# Reading a nanobody interface, step by step

The surface this nanobody covers combines a helical face, neighbouring strands and the loops around them, with aromatic and aliphatic side chains lying among charged ones. It belongs to the target, a nuclear transport factor 2 family protein from Corallibacter.

Target sequence: MDSKSVVQNYYNSNIEEITGNLNTFFHEDCCLHWNSSKGFLVLGFKELETFFNDLSSSYKQIRTEISHLLQEDNFVTTRYTTYGNTIENEDEEIALAHYMSIWEVKEGKLYKGYEISQLADDYALKINSFAEIKI

Starting nanobody: QVKLEESGGGLVQAGGSLRLSCAASGSTLSRFPVGWFRQAPGKEREFVADIQPFTDDTYYADSVKGRFTIYRDNYKNTVYLQMNSLKPEDTAVYYCNAGSLVSDDDYWGQGTQVTVSS

Computed backbone of the complex, before any changes:
């Protein structure tokens, strides 16, 4: 499976599948460098397990809408927006955050990630091109 | 729904110490970036310190580095701010914040007053 397909499969998977099969998606030596609106995090495999467990306890579903998926060698760059339904409000899907992510793929798995995110607040949604996904 | 309750403020002399607590209900604080902010009368709210989820990495404003320590007790679902060598300029209302990494959810406490007399 080429690197683009590895990353696309990850984003197309639901949070339950990822949580239950983290080793299928992430290399055991993985590391995600994440510049979020709320701070910078460096998450290894163990921290990602905790993150996905917590995420699955809060959200029934998270859907990723990809605008760009680009590959050079074993690096995949993705521009996307996440949408989700909370467990408390399962019938309402809301925009969550906008992302740019670069993943290095190794041995068919996500290995090194470099990610920036912006929360999808009303101002961002109103003026941010991420809401206009046309690719 | 996350609710935050700050405590531990009060009146203290310069050079003294206080420990602020931010206790949460409705969700586990360990999954949130948790921060302390402060606001003196007539001034803008300013960042004091935060602790990141999962890694417990900490960051401090330059004005409090070496004097303040933020730490997390997941057993008590509480984040603390130990404030040592307090100065009159540390006088402010201190607010606890827990923000979501993945959504525009942001939770604030009502604040606790810290007053440092000279």
């Amino acid at each position: 499976m080429d690197s683009k397909s590895v990353v696309q499969n990850y984003y197309n998977s639901n949070i339950e599948e990822i949580t239950g099969n983290l080793n299928t998606f992430f290399h055991e030596d993985c590391c995600l460098h994440w510049n979020s609106s709320k701070g910078f995090l460096v998450l290894g495999f163990k921290e990602l397990e905790t993150f996905f467990n917590d995420l699955s306890s809060s959200y029934k579903q998270i859907r990723t809408e990809i605008s760009h998926l680009l590959q050079e060698d074993n690096f995949v760059t993705t521009r996307y927006t996440t949408y989700g339904n909370t467990i408390e409000n399962e019938d309402e899907e809301i925009a969550l955050a906008h992302y740019m992510s670069i993943w290095e793929v190794k041995e068919g798995k996500l290995y090194k990630g470099y990610e920036i995110s912006q929360l999808a607040d009303d101002y961002a949604l109103k003026i941010n091109s991420f809401a206009e996904i046309k690719i | 729904q996350v609710k935050l309750e700050e405590s531990g403020g009060g009146l203290v002399q310069a050079g003294g110490s206080l420990r602020l607590s931010c206790a949460a209900s409705g969700s586990t604080l360990s999954r949130f970036p948790v921060g302390w902010f402060r606001q003196a009368p007539g001034k803008e709210r300013e960042f004091v310190a935060d602790i990141q989820p999962f890694t417990d990495d900490t960051y401090y404003a330059d004005s409090v580095k070496g004097r303040f320590t933020i730490y997390r007790d997941n057993y008590k679902n509480t984040v603390y701010l130990q404030m040592n060598s307090l100065k009159p300029e540390d006088t402010a209302v201190y607010y606890c914040n827990a923000g979501s990494l993945v959504s525009d959810d942001d939770y604030w406490g009502q604040g606790t007053q810290v007053t440092v007399s000279s």

All structures and binding outcomes here are computed predictions about the interface, untested by experiment. Numbering runs sequentially along each chain and follows no antibody scheme.

The nanobody meets the target through its loops CDR1, CDR2 and CDR3. Each step makes substitutions in the parent sequence, the best nanobody so far, and only an improvement is carried forward.

## Step 1: F54Y + D104S

How does F54Y + D104S change binding to the target?

Result: It greatly boosts predicted binding, and the variant becomes the parent sequence.

In CDR2, Tyr54 keeps the phenylalanine's contacts with target Leu43, Glu47, Thr50 and Phe51, gives up Leu41, and adds a hydrogen bond to target Asp54. In CDR3, Ser104 still rests against target Asp121 but removes a close pairing of negative charges. Binder Gln52 also gains a hydrogen bond to the backbone of target Lys38, and binder Val102 reaches target Trp34. Either substitution, or both, could explain the gain.

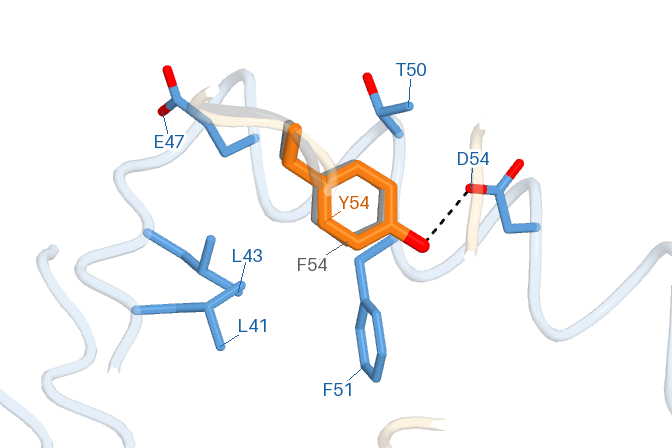
F54Y, with the old side chain in gray, the new one in orange, and target residues including Leu43, Phe51 and Asp54 in blue. Throughout, dashed lines are the polar contacts of just the one model drawn; a bond that most other predictions lack is treated as absent in the text.

## Step 2: V102Y + D105Y

Does the V102Y + D105Y variant bind more tightly than the parent sequence?

Result: No, it is predicted to bind far less tightly.

Val102 in CDR3 sits in a hydrophobic patch formed by target Trp34, Phe51, Leu55 and Tyr59. Tyrosine there loses Trp34, and binder Ser103 loses its hydrogen bond to target Tyr59. Binder Tyr105 finds no lasting contact. The ring at 102 may be too bulky, though its effect is not isolated.

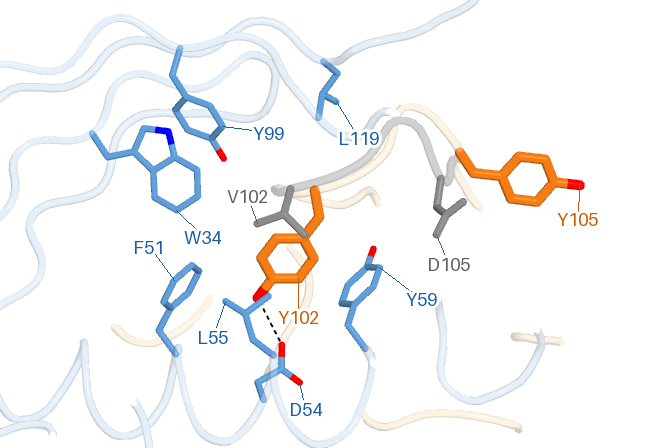
V102Y + D105Y, with target Trp34, Phe51, Leu55 and Tyr59.

## Step 3: S30G

Does the S30G variant hold on to the target more tightly?

Result: Seemingly not; its predicted grip stays similar.

Neither serine nor glycine at this CDR1 position makes a lasting contact with the target, which probably explains the indifference. The parent sequence stays as it is.

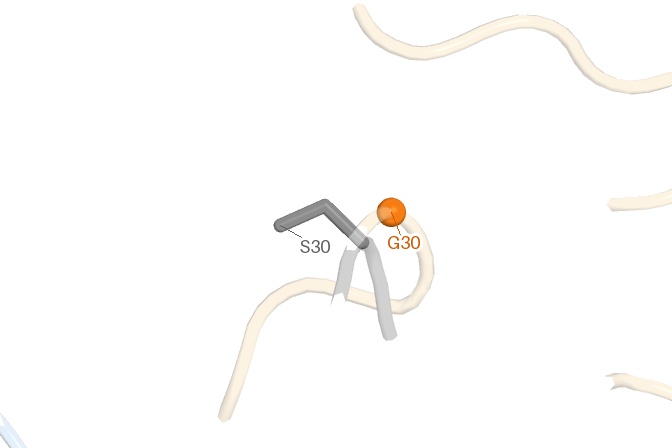
S30G, with no target residue near enough to draw.

## Step 4: S100Y + V102L

Does S100Y + V102L represent an improvement in binding?

Result: No, the prediction is a large regression.

In CDR3, Tyr100 only grazes the target, as serine does. Leu102 keeps target Trp34, Leu55 and Tyr59 but loses Phe51. Binder Ser103 loses its hydrogen bond, and binder Ser104 leaves target Asp121, suggesting that the added bulk unsettles the loop.

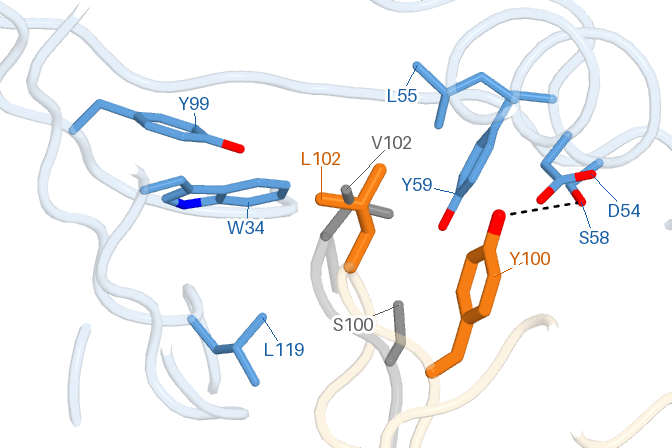
S100Y + V102L, with target Trp34, Leu55, Tyr59 and Leu119.

## Step 5: V102Q + S103V

What does V102Q + S103V do to binding?

Result: It severely erodes predicted binding.

The variant cannot be placed reliably on the target, so there are no new contacts to read. Chemically, Gln102 offers a polar amide to a hydrophobic patch, while Val103 lacks serine's hydrogen-bonding hydroxyl. Either could contribute.

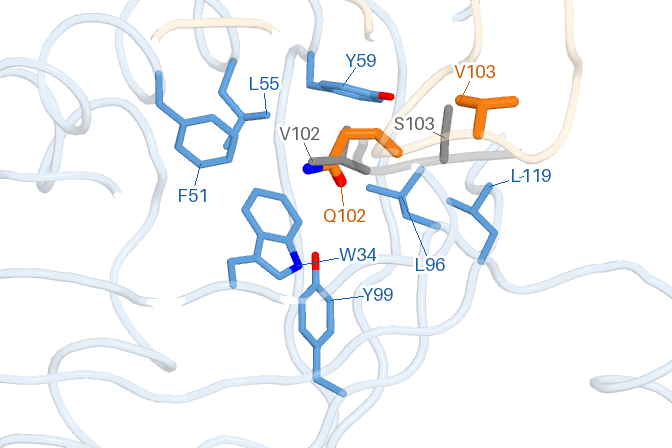
V102Q + S103V, with target Trp34, Phe51, Tyr59 and Leu96.

## Step 6: R31K + S100I + S103K

Does R31K + S100I + S103K bind more tightly than the parent sequence?

Result: No, it is expected to bind less tightly.

In CDR1, Lys31 preserves arginine's contact with target Asp54 and its hydrogen bond to target Ser58. Binder Ile100 remains peripheral. The clearest change is binder Lys103, which trades the hydrogen bond to target Tyr59 for contact with target Ile94 and Leu96, possibly poor company for a charged side chain.

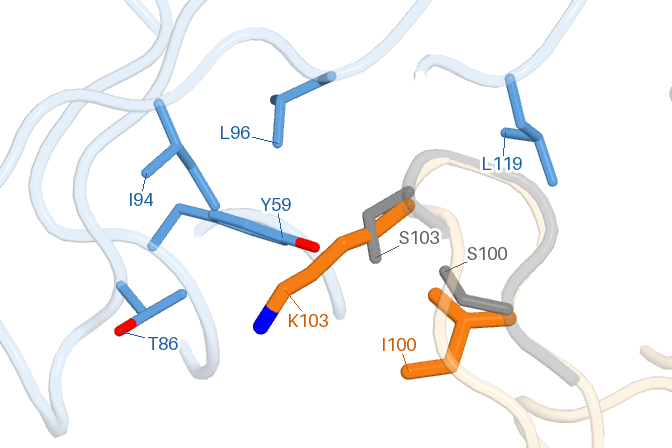
S100I + S103K, with target Tyr59, Ile94 and Leu96.

## Step 7: Y59I + S103T + S104N

Does Y59I + S103T + S104N give a firmer hold on the target?

Result: Seemingly not; the modelled grip loosens greatly.

The binder's own Tyr59, in CDR2, brushes target Phe40, and isoleucine loses that touch. Binder Thr103 lies against target Leu96 instead of bonding to target Tyr59. Binder Asn104 exchanges contact with target Asp121 for a hydrogen bond to the backbone of target Ala120, which apparently cannot offset the losses.

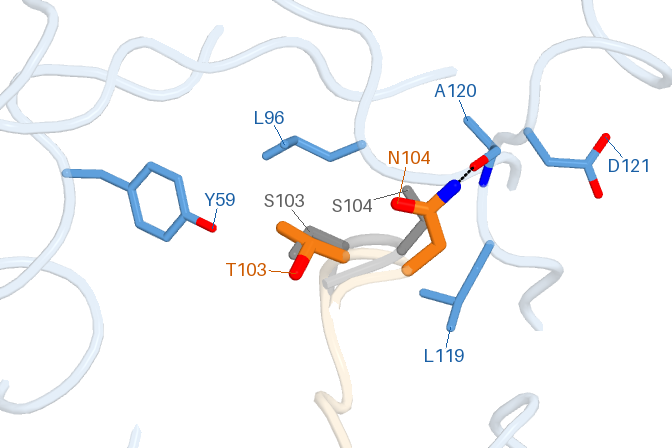
S103T + S104N, with target Tyr59, Leu96, Ala120 and Asp121.

## Step 8: S30G + R31L + V102I

Is S30G + R31L + V102I an improvement in binding?

Result: Yes, a predicted improvement, and all three substitutions enter the parent sequence.

Binder Leu31 gives up the hydrogen bond to target Ser58 but settles against target Phe51 and Leu55 as well as Asp54. Binder Ile102 keeps valine's partners and its branching near the backbone while adding a carbon. CDR1 and CDR3 plausibly now cover the hydrophobic patch more fully. Binder Gly30 only skims target Asp54. The hydrogen bond from binder Ser103 to target Tyr59 disappears, so that bond is evidently dispensable.

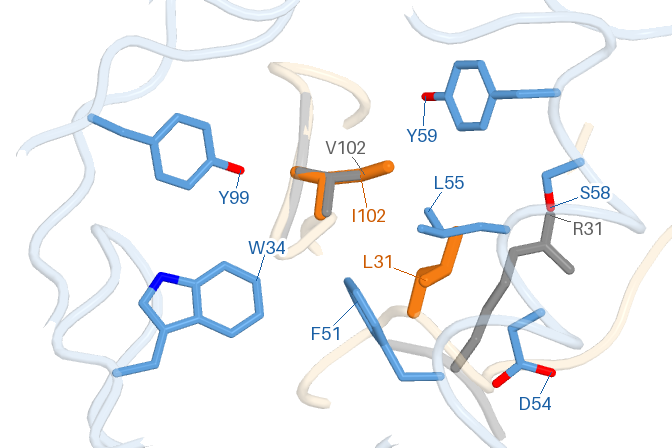
R31L + V102I, with target Trp34, Phe51, Asp54, Leu55 and Tyr59.

## Step 9: L31I

How does L31I change binding?

Result: It sharply erodes predicted binding.

Binder Ile31 retains target Asp54 but loses Phe51 and Leu55. Isoleucine has the same atoms as leucine but branches closer to the backbone, so shape appears to matter here as well as hydrophobicity.

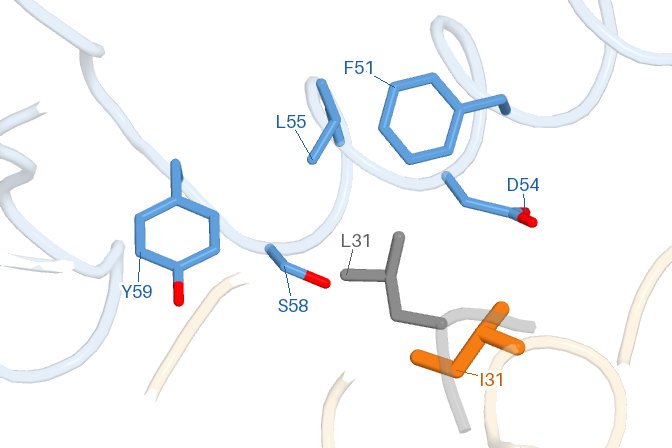
L31I, with target Phe51, Asp54 and Leu55.

## Step 10: P33L

Does the P33L variant bind more tightly than the parent sequence?

Result: Yes, it is predicted to bind more tightly, and P33L is carried forward.

Both proline and leucine at this CDR1 position lean on target Lys38. After the substitution, binder Leu101 also contacts that lysine, while binder Pro53 eases away from target Leu41. Lysine has a long hydrocarbon stem, and the leucines may enclose it more snugly.

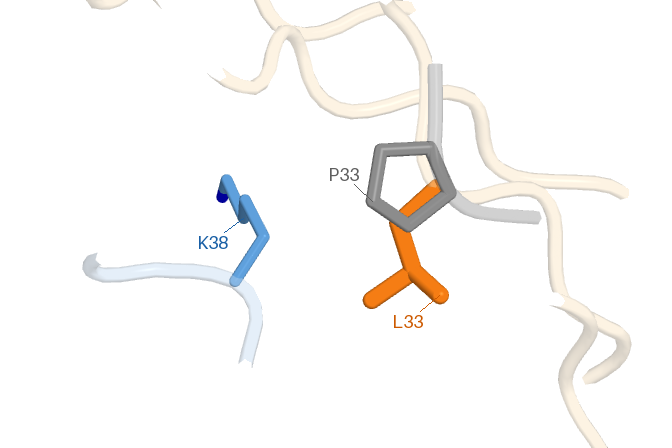
P33L, with target Lys38.

## Step 11: S27D + P53L + Y54H

Does S27D + P53L + Y54H hold on to the target more tightly?

Result: Seemingly not; its computed grip loosens.

In CDR2, His54 hydrogen-bonds to target Thr50 and Asp54 but loses tyrosine's contacts with Leu43 and Glu47. Binder Leu53 finds no steady partner, and binder Gln52 loses its bond to the target backbone. In CDR1, Asp27 bonds to target Ser58 but approaches the like charge of target Glu88. These costs seem to outweigh the gains, which include a salt bridge from binder Lys76 to target Asp54.

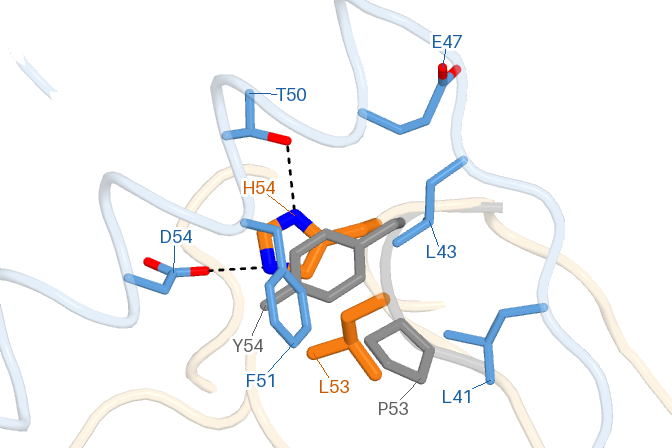
P53L + Y54H, with target Leu43, Glu47, Thr50 and Asp54.

## Step 12: L31A

Does L31A represent an improvement in binding?

Result: No, a large predicted regression.

Binder Ala31 touches target Asp54 but falls short of Phe51 and Leu55, and CDR2 contacts rearrange too. Isoleucine loses the same partners, which strengthens the inference that leucine's value lies in reaching them.

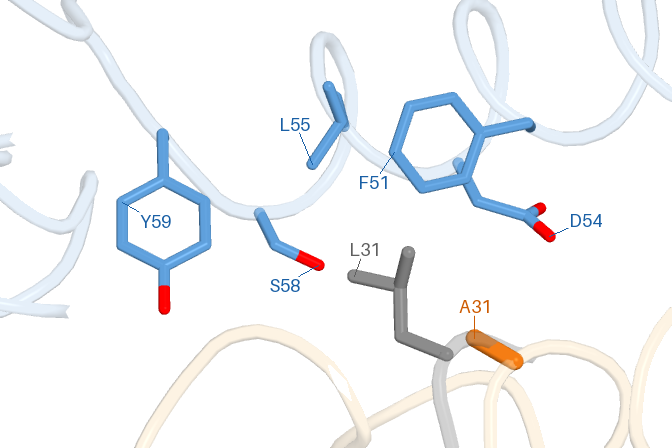
L31A, with target Phe51, Asp54 and Leu55.

## Step 13: I102E

What effect does I102E have on binding?

Result: It strongly erodes predicted binding.

Binder Glu102 hydrogen-bonds to target Tyr59 and contacts Leu55, but abandons the rings of target Trp34 and Phe51. Taking a carboxylate out of water is costly, and the new bond probably repays neither that cost nor the lost packing.

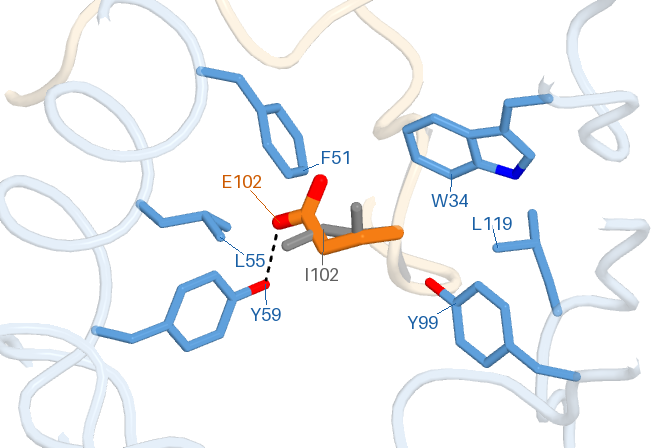
I102E, with target Trp34, Phe51, Leu55 and Tyr59.

## Step 14: L31I + G99A + S103G

Does L31I + G99A + S103G bind more tightly than the parent sequence?

Result: No, less tightly, as modelled.

Binder Ile31 keeps target Phe51 this time but again misses Leu55. In CDR3, Ala99 meets target Lys38 more fully, and Gly103 stays marginal. Step 9 makes L31I the likeliest cause, although the three effects are not separated.

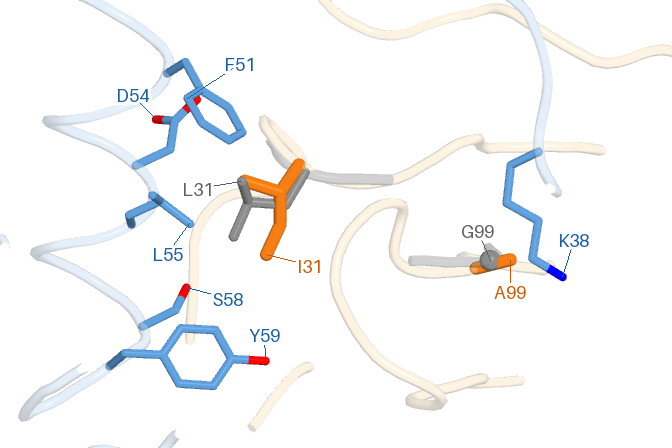
L31I + G99A, with target Lys38, Phe51, Asp54 and Leu55.

## Step 15: Q52N + I102V

Does Q52N + I102V give a firmer hold on the target?

Result: Seemingly not; the predicted grip loosens.

Each side chain shrinks by a carbon. In CDR2, Asn52 keeps target Leu41 but no longer bonds to the backbone of target Lys38. Binder Val102 picks up target Leu55 but loses Trp34. Reduced reach at either position could be responsible.

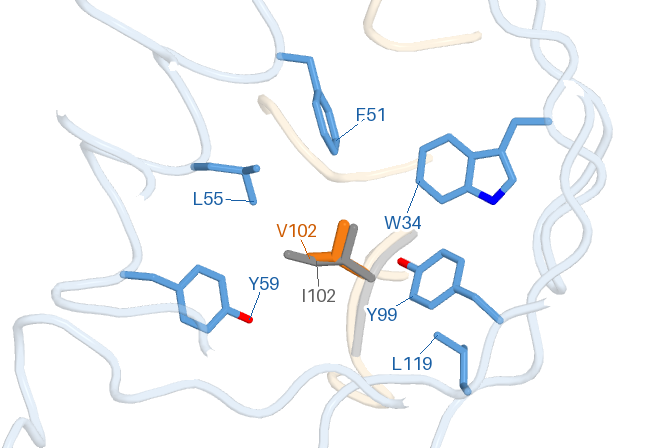
I102V, with target Trp34, Phe51, Leu55 and Tyr59.

## Step 16: G99E + S100E

Is G99E + S100E an improvement in binding?

Result: No, a predicted regression.

In CDR3, two light touches become a salt bridge from Glu99 to target Lys38 and a hydrogen bond from Glu100 to target Tyr59. Binder Ser27 also bonds to target Ser58. These gains do not explain the outcome; adjacent negative charges or the loss of glycine's flexibility might.

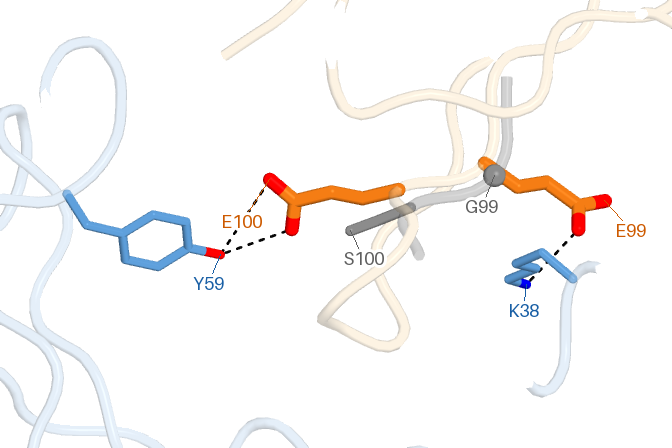
G99E + S100E, with target Lys38 and Tyr59.

## Step 17: S103L

How does S103L alter binding?

Result: It greatly erodes predicted binding.

Binder Ser103 only skims the target, whereas leucine lies against target Ile94 and Leu96, and binder Asp106 gains a salt bridge to target Lys38. The contacts again leave the loss unexplained. Perhaps a larger side chain here strains CDR3.

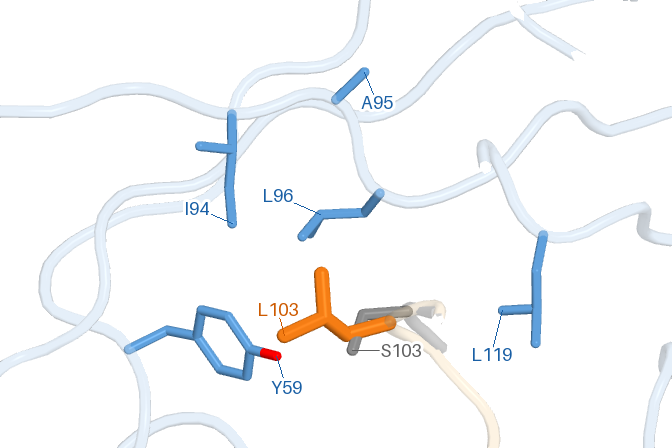
S103L, with target Tyr59, Ile94, Leu96 and Leu119.

## Step 18: Y54K + L101R

Does Y54K + L101R bind more tightly than the parent sequence?

Result: No, it is predicted to bind far less tightly.

Binder Lys54 replaces tyrosine's broad packing with a salt bridge to target Glu47 and a hydrogen bond to the backbone of target Val42. Binder Arg101 keeps leucine's partners, target Trp34, Lys38 and Leu41, and bonds to the backbone of Lys38 and Gly39. The nanobody shifts, however: its Leu31 leaves target Asp54 and Leu55, and its Gln52 loses the backbone bond. The new polar contacts seem a poor exchange for the original fit.

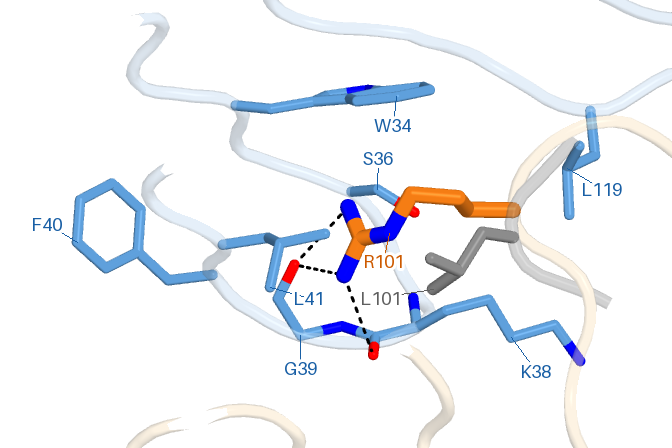
L101R, with target Trp34, Lys38, Gly39 and Leu41.

## The resulting design

The best design comes from step 10 and carries S30G + R31L + P33L + F54Y + V102I + D104S. It is predicted to bind far better than the starting nanobody, with a confidently modelled interface.

Final sequence: QVKLEESGGGLVQAGGSLRLSCAASGSTLGLFLVGWFRQAPGKEREFVADIQPYTDDTYYADSVKGRFTIYRDNYKNTVYLQMNSLKPEDTAVYYCNAGSLISSDDYWGQGTQVTVSS

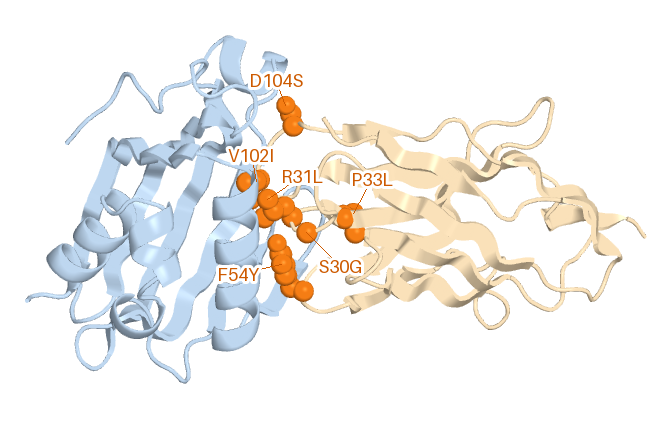
The whole final complex, with the target in pale blue, the binder in pale orange, and side chains that differ from the start as orange spheres.

## What this target wants

The predictions favor closely fitted aliphatic side chains on the patch formed by target Trp34, Phe51, Leu55 and Tyr59. Leucine is preferred at binder position 31, where isoleucine and alanine do much worse. Isoleucine suits binder position 102 and valine is workable, while glutamate alone, or tyrosine, leucine or glutamine alongside other substitutions, fares badly.

Around that core, they favor binder Tyr54, which lays a ring on the helix and hydrogen-bonds to target Asp54. Binder Leu33 and Leu101 flank target Lys38, and binder Gln52 is long enough to bond to its backbone. A small neutral residue at binder position 104 appears to suit target Asp121, though that substitution is never tested alone.

The predictions disfavor enlarging binder Ser103, placing paired acids at binder positions 99 and 100, and trading well-fitted hydrophobic contact for extra hydrogen bonds or salt bridges.